Researcher: What is the target?

Modeller: It is a plasmid replication, integration and excision activator from Actinomycetes, possibly just one domain of it. The site spans strands, neighbouring loops and a short helical stretch. All structures and outcomes here come from computation, not measurement.

Researcher: The target sequence is MAIQGPIPVTYTMVFPHGCYIVGEVEPVKDFDASSNGRFVQSRDKQTAELVWQVAVMDGDPTLKPAQKTVAVKILAPVQPVPPQPMPGLPFTPVEFDGITVTPYVNAAGRLAYSIKVREMHAPRQTTQPAQSKASAGKDAAR

The starting binder, a nanobody, is EVQLVESGGGLVQAGGSLRLSCVASGIAVSKSVMAWYRQPPGNERDWVATIVKTLTFYADSVKGRFTVSRDNAKNTLYLQMNSLEPEDTATYYCWDLFDDIWGQGTLVTVSS

Here is the predicted structure of the unmutated complex.
């Protein structure tokens, strides 16, 4: 038996403490197809959608600093727009939909996960009624 | 393809300083998340420092002694290491988060 394809997971399974955008959304370069200063963006092999990437910081306070920054790939036909930053804060909380993970062994010989998502938006209170509203960021997309 | 090449390692006496460089190609260091790791002889690779945009993060063992920075015009990541101790002896690697790619490493030996 081998689980080799992307594994569907929920946001809470990956980021039970939430996460925050710490970089910008960038297109992923297709190095084989790019030449002579011409940029060709990578496409997902299964869906043929354009691949974007963004770095996020995991909100889990128990993680070592090296584990807090995580690369997330976004499969979308146009550049995803992150939620609006909150005034006075250096980080913007974010949630993702349509998450899949693919395990791999990295160059250090350790298990790692490639994270792909279909949508990015501001945190929502879909599972927590109004009594926790203060923890939600501004809803800029949905 | 992304390539990272470290340099600047060598033999230095305790209390001394070194500046390591990591020249990148295939990526823009300004748009990535870059880090330094080190592997002491016979041990696992340990995290040293990370830079993302203008934010920097350090392992407790190097705070106040090491500084990570980058020069976007030269597409180069730096690690300034001051007040070196024998425990800092290791092969130092730079790492790019988005591609999960390591350089070949540069050896730093700190003699007592």
């Amino acid at each position: 038996m081998a689980i080799q394809g992307p594994i569907p997971v929920t946001y809470t399974m990956v980021f039970p403490h939430g996460c925050y955008i710490v970089g910008e959304v960038e297109p992923v370069k297709d190095f084989d197809a790019s030449s002579n200063g011409r940029f060709v963006q990578s496409r997902d092999k299964q869906t043929a959608e354009l691949v974007w990437q963004v770095a996020v910081m995991d909100g889990d306070p128990t993680l070592k600093p090296a584990q807090k920054t995580v690369a997330v790939k976004i499969l979308a036909p146009v550049q995803p727009v992150p939620p609006q930053p909150m005034p006075g804060l250096p980080f913007t909380p974010v949630e993702f939909d349509g998450i899949t993970v693919t395990p791999y062994v990295n160059a250090a010989g350790r298990l790692a996960y490639s994270i792909k998502v279909r949508e990015m938006h501001a945190p929502r209170q879909t599972t927590q009624p109004a009594q926790s509203k203060a923890s939600a960021g501004k809803d800029a997309a949905r | 393809e992304v390539q990272l090449v470290e340099s600047g390692g060598g033999l230095v006496q305790a209390g001394g300083s070194l500046r390591l460089s990591c020249v990148a190609s295939g990526i823009a260091v300004s748009k990535s998340v870059m880090a330094w790791y080190r592997q002491p002889p016979g041990n696992e690779r340990d995290w040293v420092a990370t830079i993302v945009k203008t934010l920097t993060f350090y392992a407790d063992s190097v705070k106040g002694r090491f500084t990570v920075s980058r020069d976007n015009a030269k597409n180069t990541l730096y690690l300034q290491m001051n007040s070196l101790e024998p425990e800092d002896t290791a092969t130092y690697y730079c790492w790019d988060l988005f591609d999960d790619i390591w350089g070949q490493g540069t050896l730093v030996t700190v003699s007592s």

Numbering runs sequentially along each chain, without an antibody scheme. How do they meet?

Modeller: The binder's CDR3 lies against the target's strands, CDR2 reaches target Val22, Met57 and Phe91, and CDR1 meets target Glu26. In the framework, Trp47 rests on target Pro65 and Ala66, and Glu44 pairs with target Arg110. This design is our reference until a variant outranks it.

Researcher: Take glycine 26 to leucine with phenylalanine 98 to serine. The glycine grazes target Phe31, while the phenylalanine lies against target Gln53, Val54, Ala55 and Ala71.

Modeller: The pair is expected to hurt, and no reliable pose emerges. Small, polar serine probably covers that strand surface poorly.

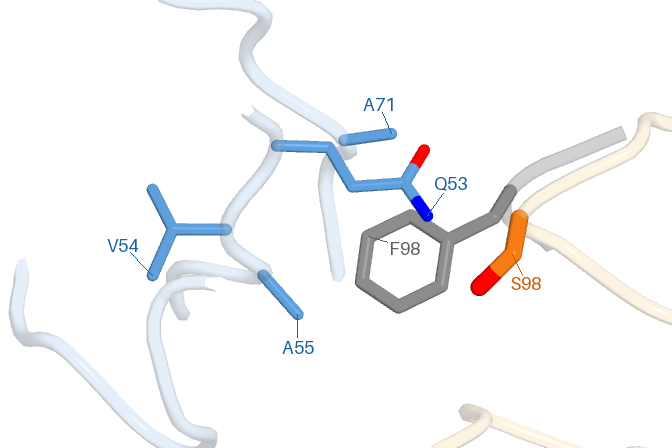
Phenylalanine 98 to serine, overlaid on the reference pose near Gln53, Val54, Ala55 and Ala71, with the old side chain gray, the new one orange and target residues blue. Throughout, dashed lines are the polar contacts of just the one model drawn; only those that persist from model to model count as bonds in the text.

Researcher: What about lysine 53 to arginine with phenylalanine 57 to tryptophan? They touch target Gly23 and Met57, respectively.

Modeller: This variant ranks worse. Both substitutions preserve the general chemistry, and with the binder's placement uncertain, contacts offer no explanation.

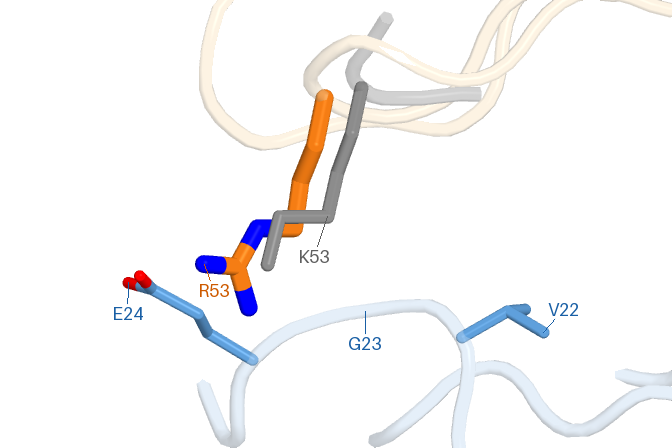
Lysine 53 to arginine, near target Val22, Gly23 and Glu24.

Researcher: And leucine 55 to proline with leucine 97 to phenylalanine? Leu55 meets target Phe91, and Leu97 meets target Val70 and Ala71.

Modeller: That is a predicted loss, without a dependable pose. Proline could distort CDR2, or the ring could crowd the strand.

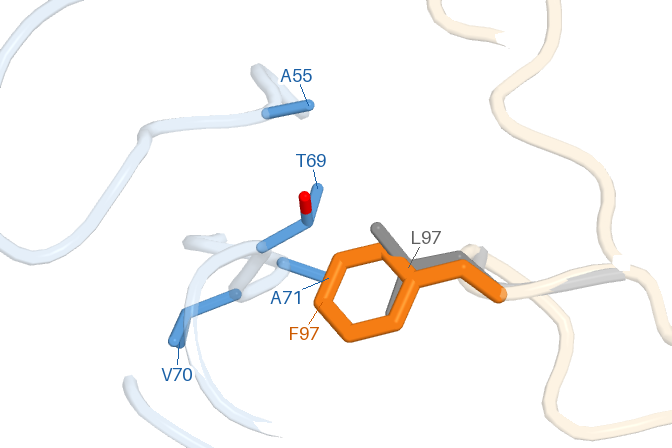
Leucine 97 to phenylalanine, overlaid on the reference pose near target Ala55, Thr69, Val70 and Ala71.

Researcher: Consider valine 33 to tyrosine with aspartate 100 to glutamate. The valine brushes target Ala55 and Thr69, and the aspartate hydrogen-bonds to target Tyr104.

Modeller: The predicted effect is negative, and the arrangement is unresolved. Tyrosine may be too bulky, or the longer acid may misplace the hydrogen bond.

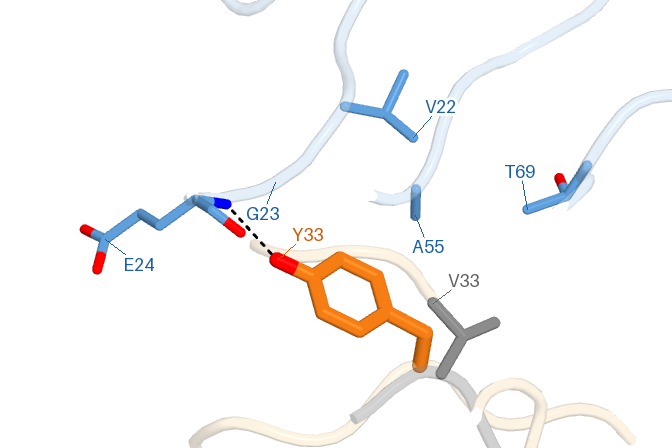
Valine 33 to tyrosine, near target Val22, Gly23, Glu24, Ala55 and Thr69.

Researcher: How about glycine 26 to serine, beside target Phe31, with phenylalanine 98 to asparagine, on the strand patch around target Ala55?

Modeller: It is expected to be a weaker binder, with no settled pose. Asparagine, like serine earlier, may be too polar for that patch.

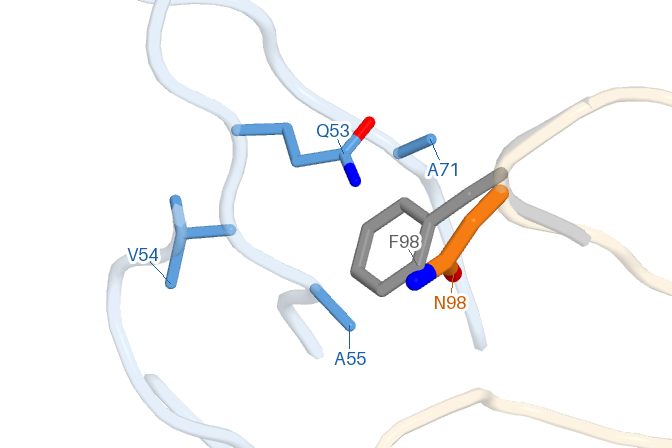
Phenylalanine 98 to asparagine, overlaid on the reference pose near target Gln53, Val54, Ala55 and Ala71.

Researcher: Suppose we combine phenylalanine 98 to leucine, on that same patch, with aspartate 100 to serine, replacing the partner of target Tyr104.

Modeller: The combination ranks worse and cannot be placed reliably. Leucine stays hydrophobic, so losing the aspartate might matter, but the two effects are inseparable here.

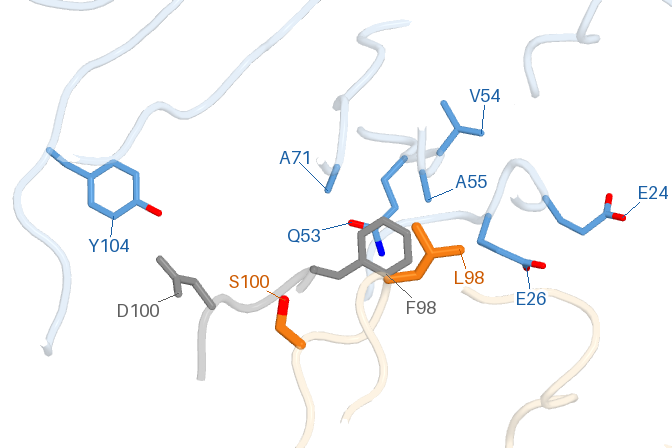
Phenylalanine 98 to leucine and aspartate 100 to serine, near target Gln53, Ala55, Ala71 and Tyr104.

Researcher: And leucine 97 to isoleucine with aspartate 100 to glycine? The old residues contact target Val70 and Ala71, and target Tyr104, respectively.

Modeller: These are expected to hurt, and the pose is uncertain. Glycine has no side chain for hydrogen bonding and may loosen CDR3, while isoleucine's branching could alter the fit.

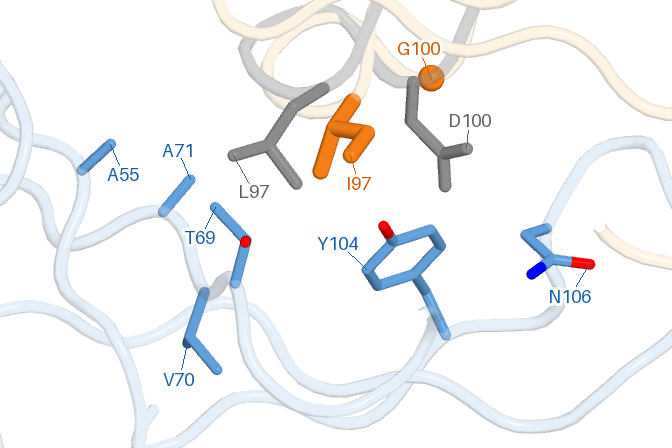
Leucine 97 to isoleucine and aspartate 100 to glycine, overlaid on the reference pose near target Val70, Ala71 and Tyr104.

Researcher: What of glycine 26 to tryptophan with aspartate 100 to phenylalanine? These positions graze target Phe31 and hydrogen-bond to target Tyr104, respectively.

Modeller: The result is a predicted loss, with no trustworthy pose. Nearby aromatic residues apparently do not guarantee room for more rings.

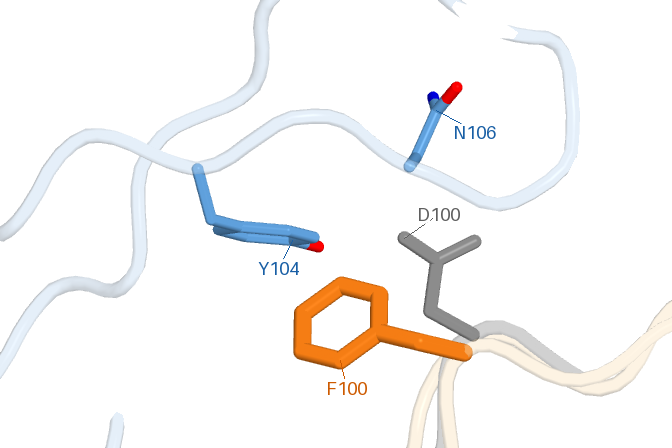
Aspartate 100 to phenylalanine, overlaid on the reference pose near target Tyr104 and Asn106.

Researcher: Take glycine 26 to arginine with serine 32 to arginine. The glycine skims target Phe31, and the serine has no consistent partner.

Modeller: This is a predicted gain, and both substitutions enter the reference. Arg32 forms a salt bridge with target Glu26, which the binder's Phe98 now touches too. Arg26 makes no lasting contact, so the bridge is the likelier cause, although neither substitution appears alone.

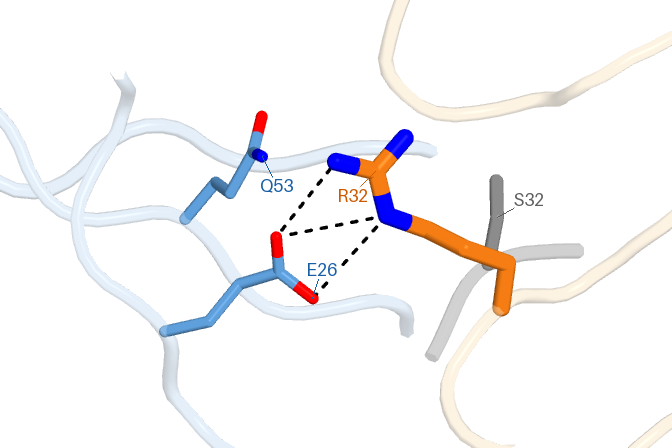
Serine 32 to arginine, near target Glu26 and Gln53.

Researcher: From there, what about leucine 55 to aspartate with phenylalanine 98 to proline? Leu55 rests on target Phe91, and Phe98 on target Glu26 and the strand patch.

Modeller: The predicted effect is strongly negative, with no credible pose. Aspartate puts charge against an aromatic ring, and proline may bend CDR3 out of shape.

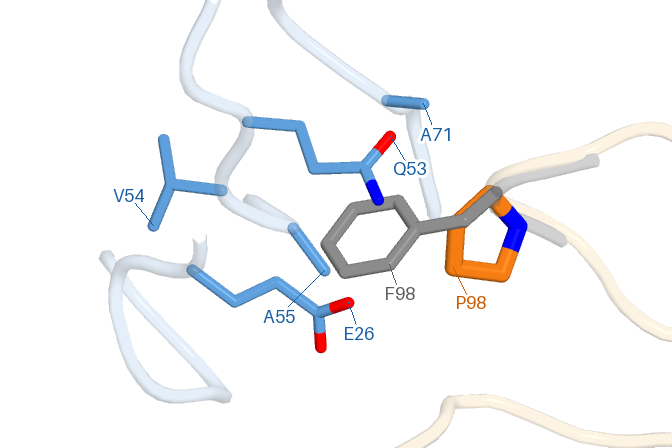
Phenylalanine 98 to proline, overlaid on the reference pose near target Glu26, Gln53, Val54, Ala55 and Ala71.

Researcher: And phenylalanine 57 to tryptophan with phenylalanine 98 to leucine? Phe57 touches target Met57, while Phe98 covers target Glu26 and the strand patch.

Modeller: This variant is expected to be a much stronger binder and becomes the reference. Trp57 keeps target Met57 and also reaches Pro65, Lys68 and Thr69, plausibly because its larger ring spans more surface. Leu98 holds the patch but leaves Glu26.

Elsewhere, binder Lys31 meets target Glu24 and binder Asp99 hydrogen-bonds to target Gln53, while binder Val2 and Leu97 lose target Phe31 and Ala71, respectively. Both substitutions appeared earlier in losing pairs, so their partners or the newer arginines probably matter.

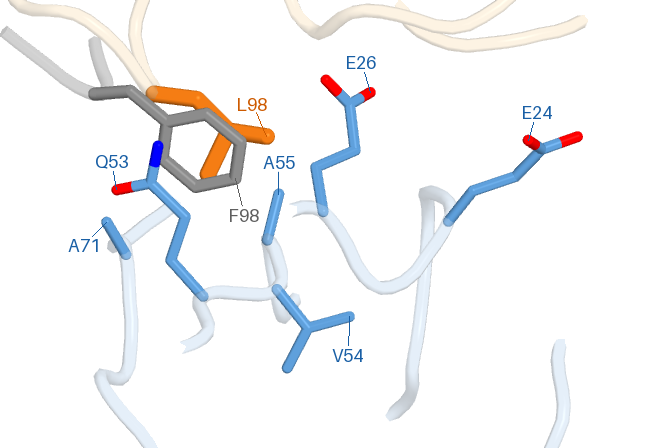
Phenylalanine 98 to leucine, near target Glu24, Glu26, Gln53, Val54, Ala55 and Ala71.

Researcher: Consider lysine 53 to histidine with leucine 97 to aspartate. Lys53 now lies against target Val22 and Phe91, and Leu97 against target Thr69 and Val70.

Modeller: It ranks far worse, and its placement is unresolved. Burying an acid beside valine would be costly, and histidine may lack lysine's reach.

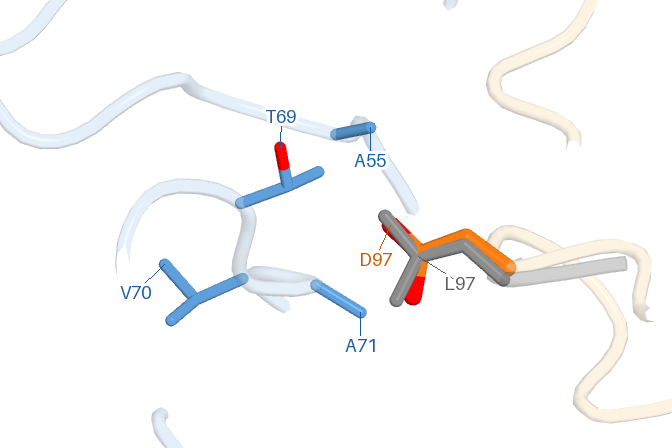
Leucine 97 to aspartate, near target Ala55, Thr69, Val70 and Ala71.

Researcher: How about leucine 55 to glycine with leucine 98 to glutamate? Leu55 contacts target Met57 and Phe91, and Leu98 occupies the strand patch.

Modeller: A large loss is predicted, with no reliable pose. Both hydrophobic side chains disappear, and the new acid could be repelled by target Glu24 and Glu26.

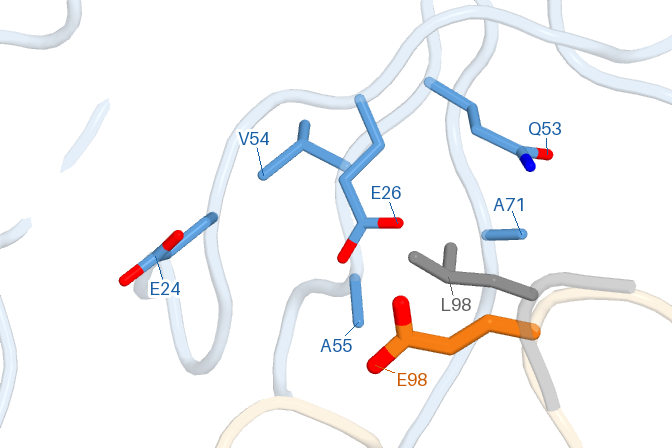
Leucine 98 to glutamate, overlaid on the reference pose near target Glu24, Glu26, Gln53, Ala55 and Ala71.

Researcher: With those same starting contacts, what about leucine 55 to alanine and leucine 98 to proline?

Modeller: They are expected to hurt badly, and the pose is again doubtful. Both replacements are nonpolar, which suggests that side-chain reach or backbone shape matters too.

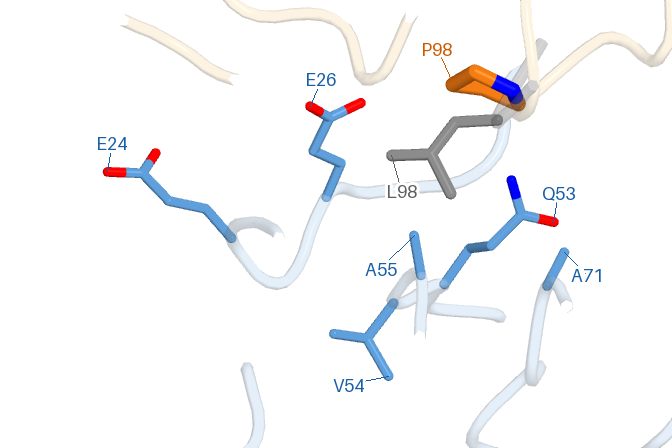
Leucine 98 to proline, near target Gln53, Val54, Ala55 and Ala71.

Researcher: Take threonine 50 to glycine with lysine 53 to arginine. The threonine has no regular target contact, and the lysine touches target Val22 and Phe91.

Modeller: The predicted effect is positive, so the reference takes both. Arg53 stays against Phe91 and hydrogen-bonds to the backbone of target Pro90, a role suited to its flat, donor-rich tip. Gly50 has no steady partner but might help indirectly. Since Arg53 and Trp57 lost together in the starting design, context seems important.

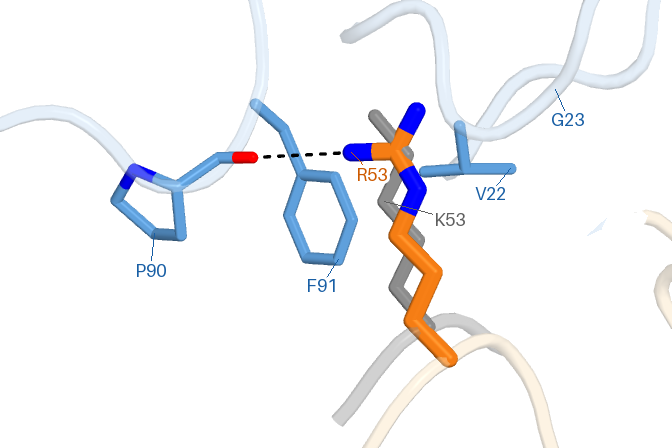
Lysine 53 to arginine, near target Val22, Gly23, Pro90 and Phe91.

Researcher: And leucine 98 to valine with aspartate 99 to glutamate? The leucine covers the strand patch, and the aspartate now only brushes target Gln53.

Modeller: This is expected to be a much weaker binder, without a dependable pose. Valine may be too short, or the longer acid may approach the target's glutamates.

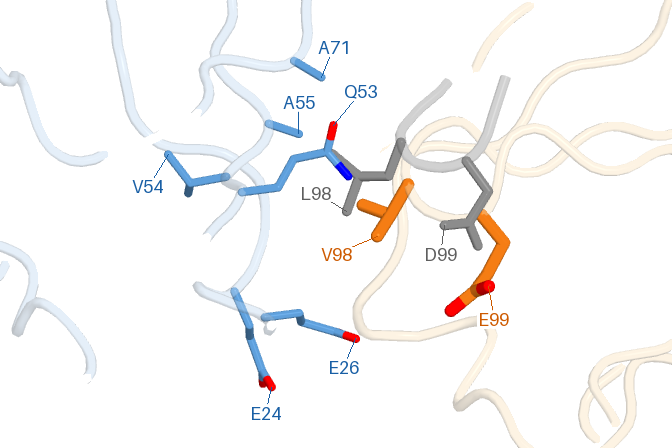
Leucine 98 to valine and aspartate 99 to glutamate, near target Glu24, Glu26, Gln53 and Ala55.

Researcher: What about arginine 32 to tyrosine with tyrosine 58 to phenylalanine? The arginine forms the bridge to target Glu26, and Tyr58 grazes target Pro65.

Modeller: The variant ranks worse. Tyr32 lies against Glu26 and hydrogen-bonds to it, while Phe58 still grazes Pro65. A neutral hydrogen bond probably replaces the charge pair only partly.

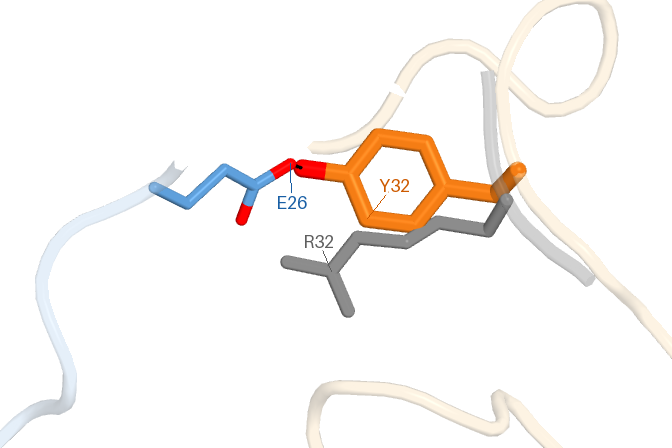
Arginine 32 to tyrosine, beside target Glu26.

Researcher: And arginine 32 to leucine with aspartate 100 to glutamate? Arg32 pairs with target Glu26, while Asp100 now only skims target Tyr104.

Modeller: That is a large predicted loss. Neither new residue keeps a steady contact. Binder Leu98 gains a backbone hydrogen bond with target Gln53, but binder Asp99 sits close to target Glu26. Losing the bridge while bringing acids together is a plausible cause.

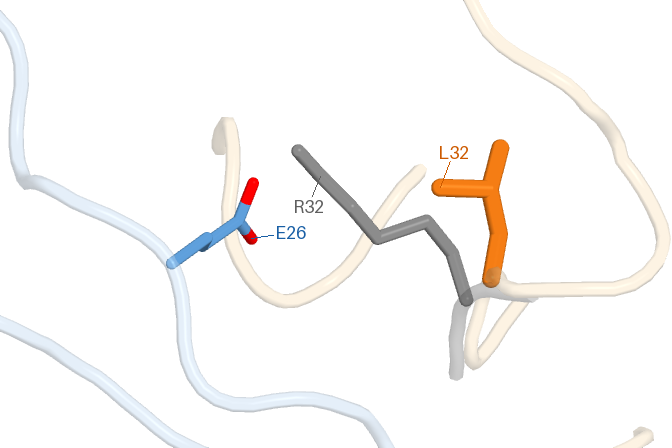
Arginine 32 to leucine, beside target Glu26.

Researcher: Which design comes out best overall?

Modeller: The one carrying Arg26, Arg32, Gly50, Arg53, Trp57 and Leu98. It ranks far better than the start, with a confidently predicted interface. Its sequence is EVQLVESGGGLVQAGGSLRLSCVASRIAVSKRVMAWYRQPPGNERDWVAGIVRTLTWYADSVKGRFTVSRDNAKNTLYLQMNSLEPEDTATYYCWDLLDDIWGQGTLVTVSS

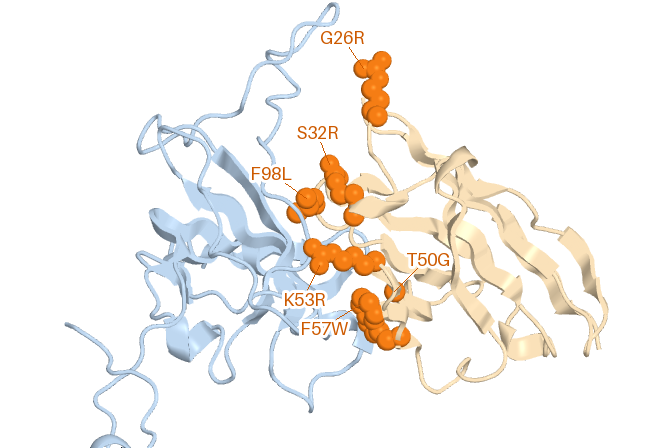
The final complex, with the target pale blue, the binder pale orange and side chains that differ from the start as orange spheres.

Researcher: So what does this target want from a binder?

Modeller: The predictions favor a hydrophobic centre. Binder Leu98 covers the strand patch around target Ala55 and Ala71, Leu97 meets target Thr69 and Val70, and Leu55 meets target Met57 and Phe91. A broad aromatic side chain, Trp57, stretches from target Met57 to Thr69 and hydrogen-bonds to the backbone of Pro65, which framework Trp47 also touches.

Around this centre, they favor complementary polar groups: binder Arg32 and Lys31 for target Glu26 and Glu24, binder Arg53 for the target's Pro90 backbone, and binder Glu1 and Glu44 for target Lys29 and Arg110. The case for Arg26 is less clear, since it sits near the like charge of target Lys29.

They disfavor acids at binder positions 55, 97 and 98, proline or small residues at 55 and 98, and losing the positive charge at 32. Because every variant pairs substitutions, these preferences are inferences and may depend on the surrounding sequence.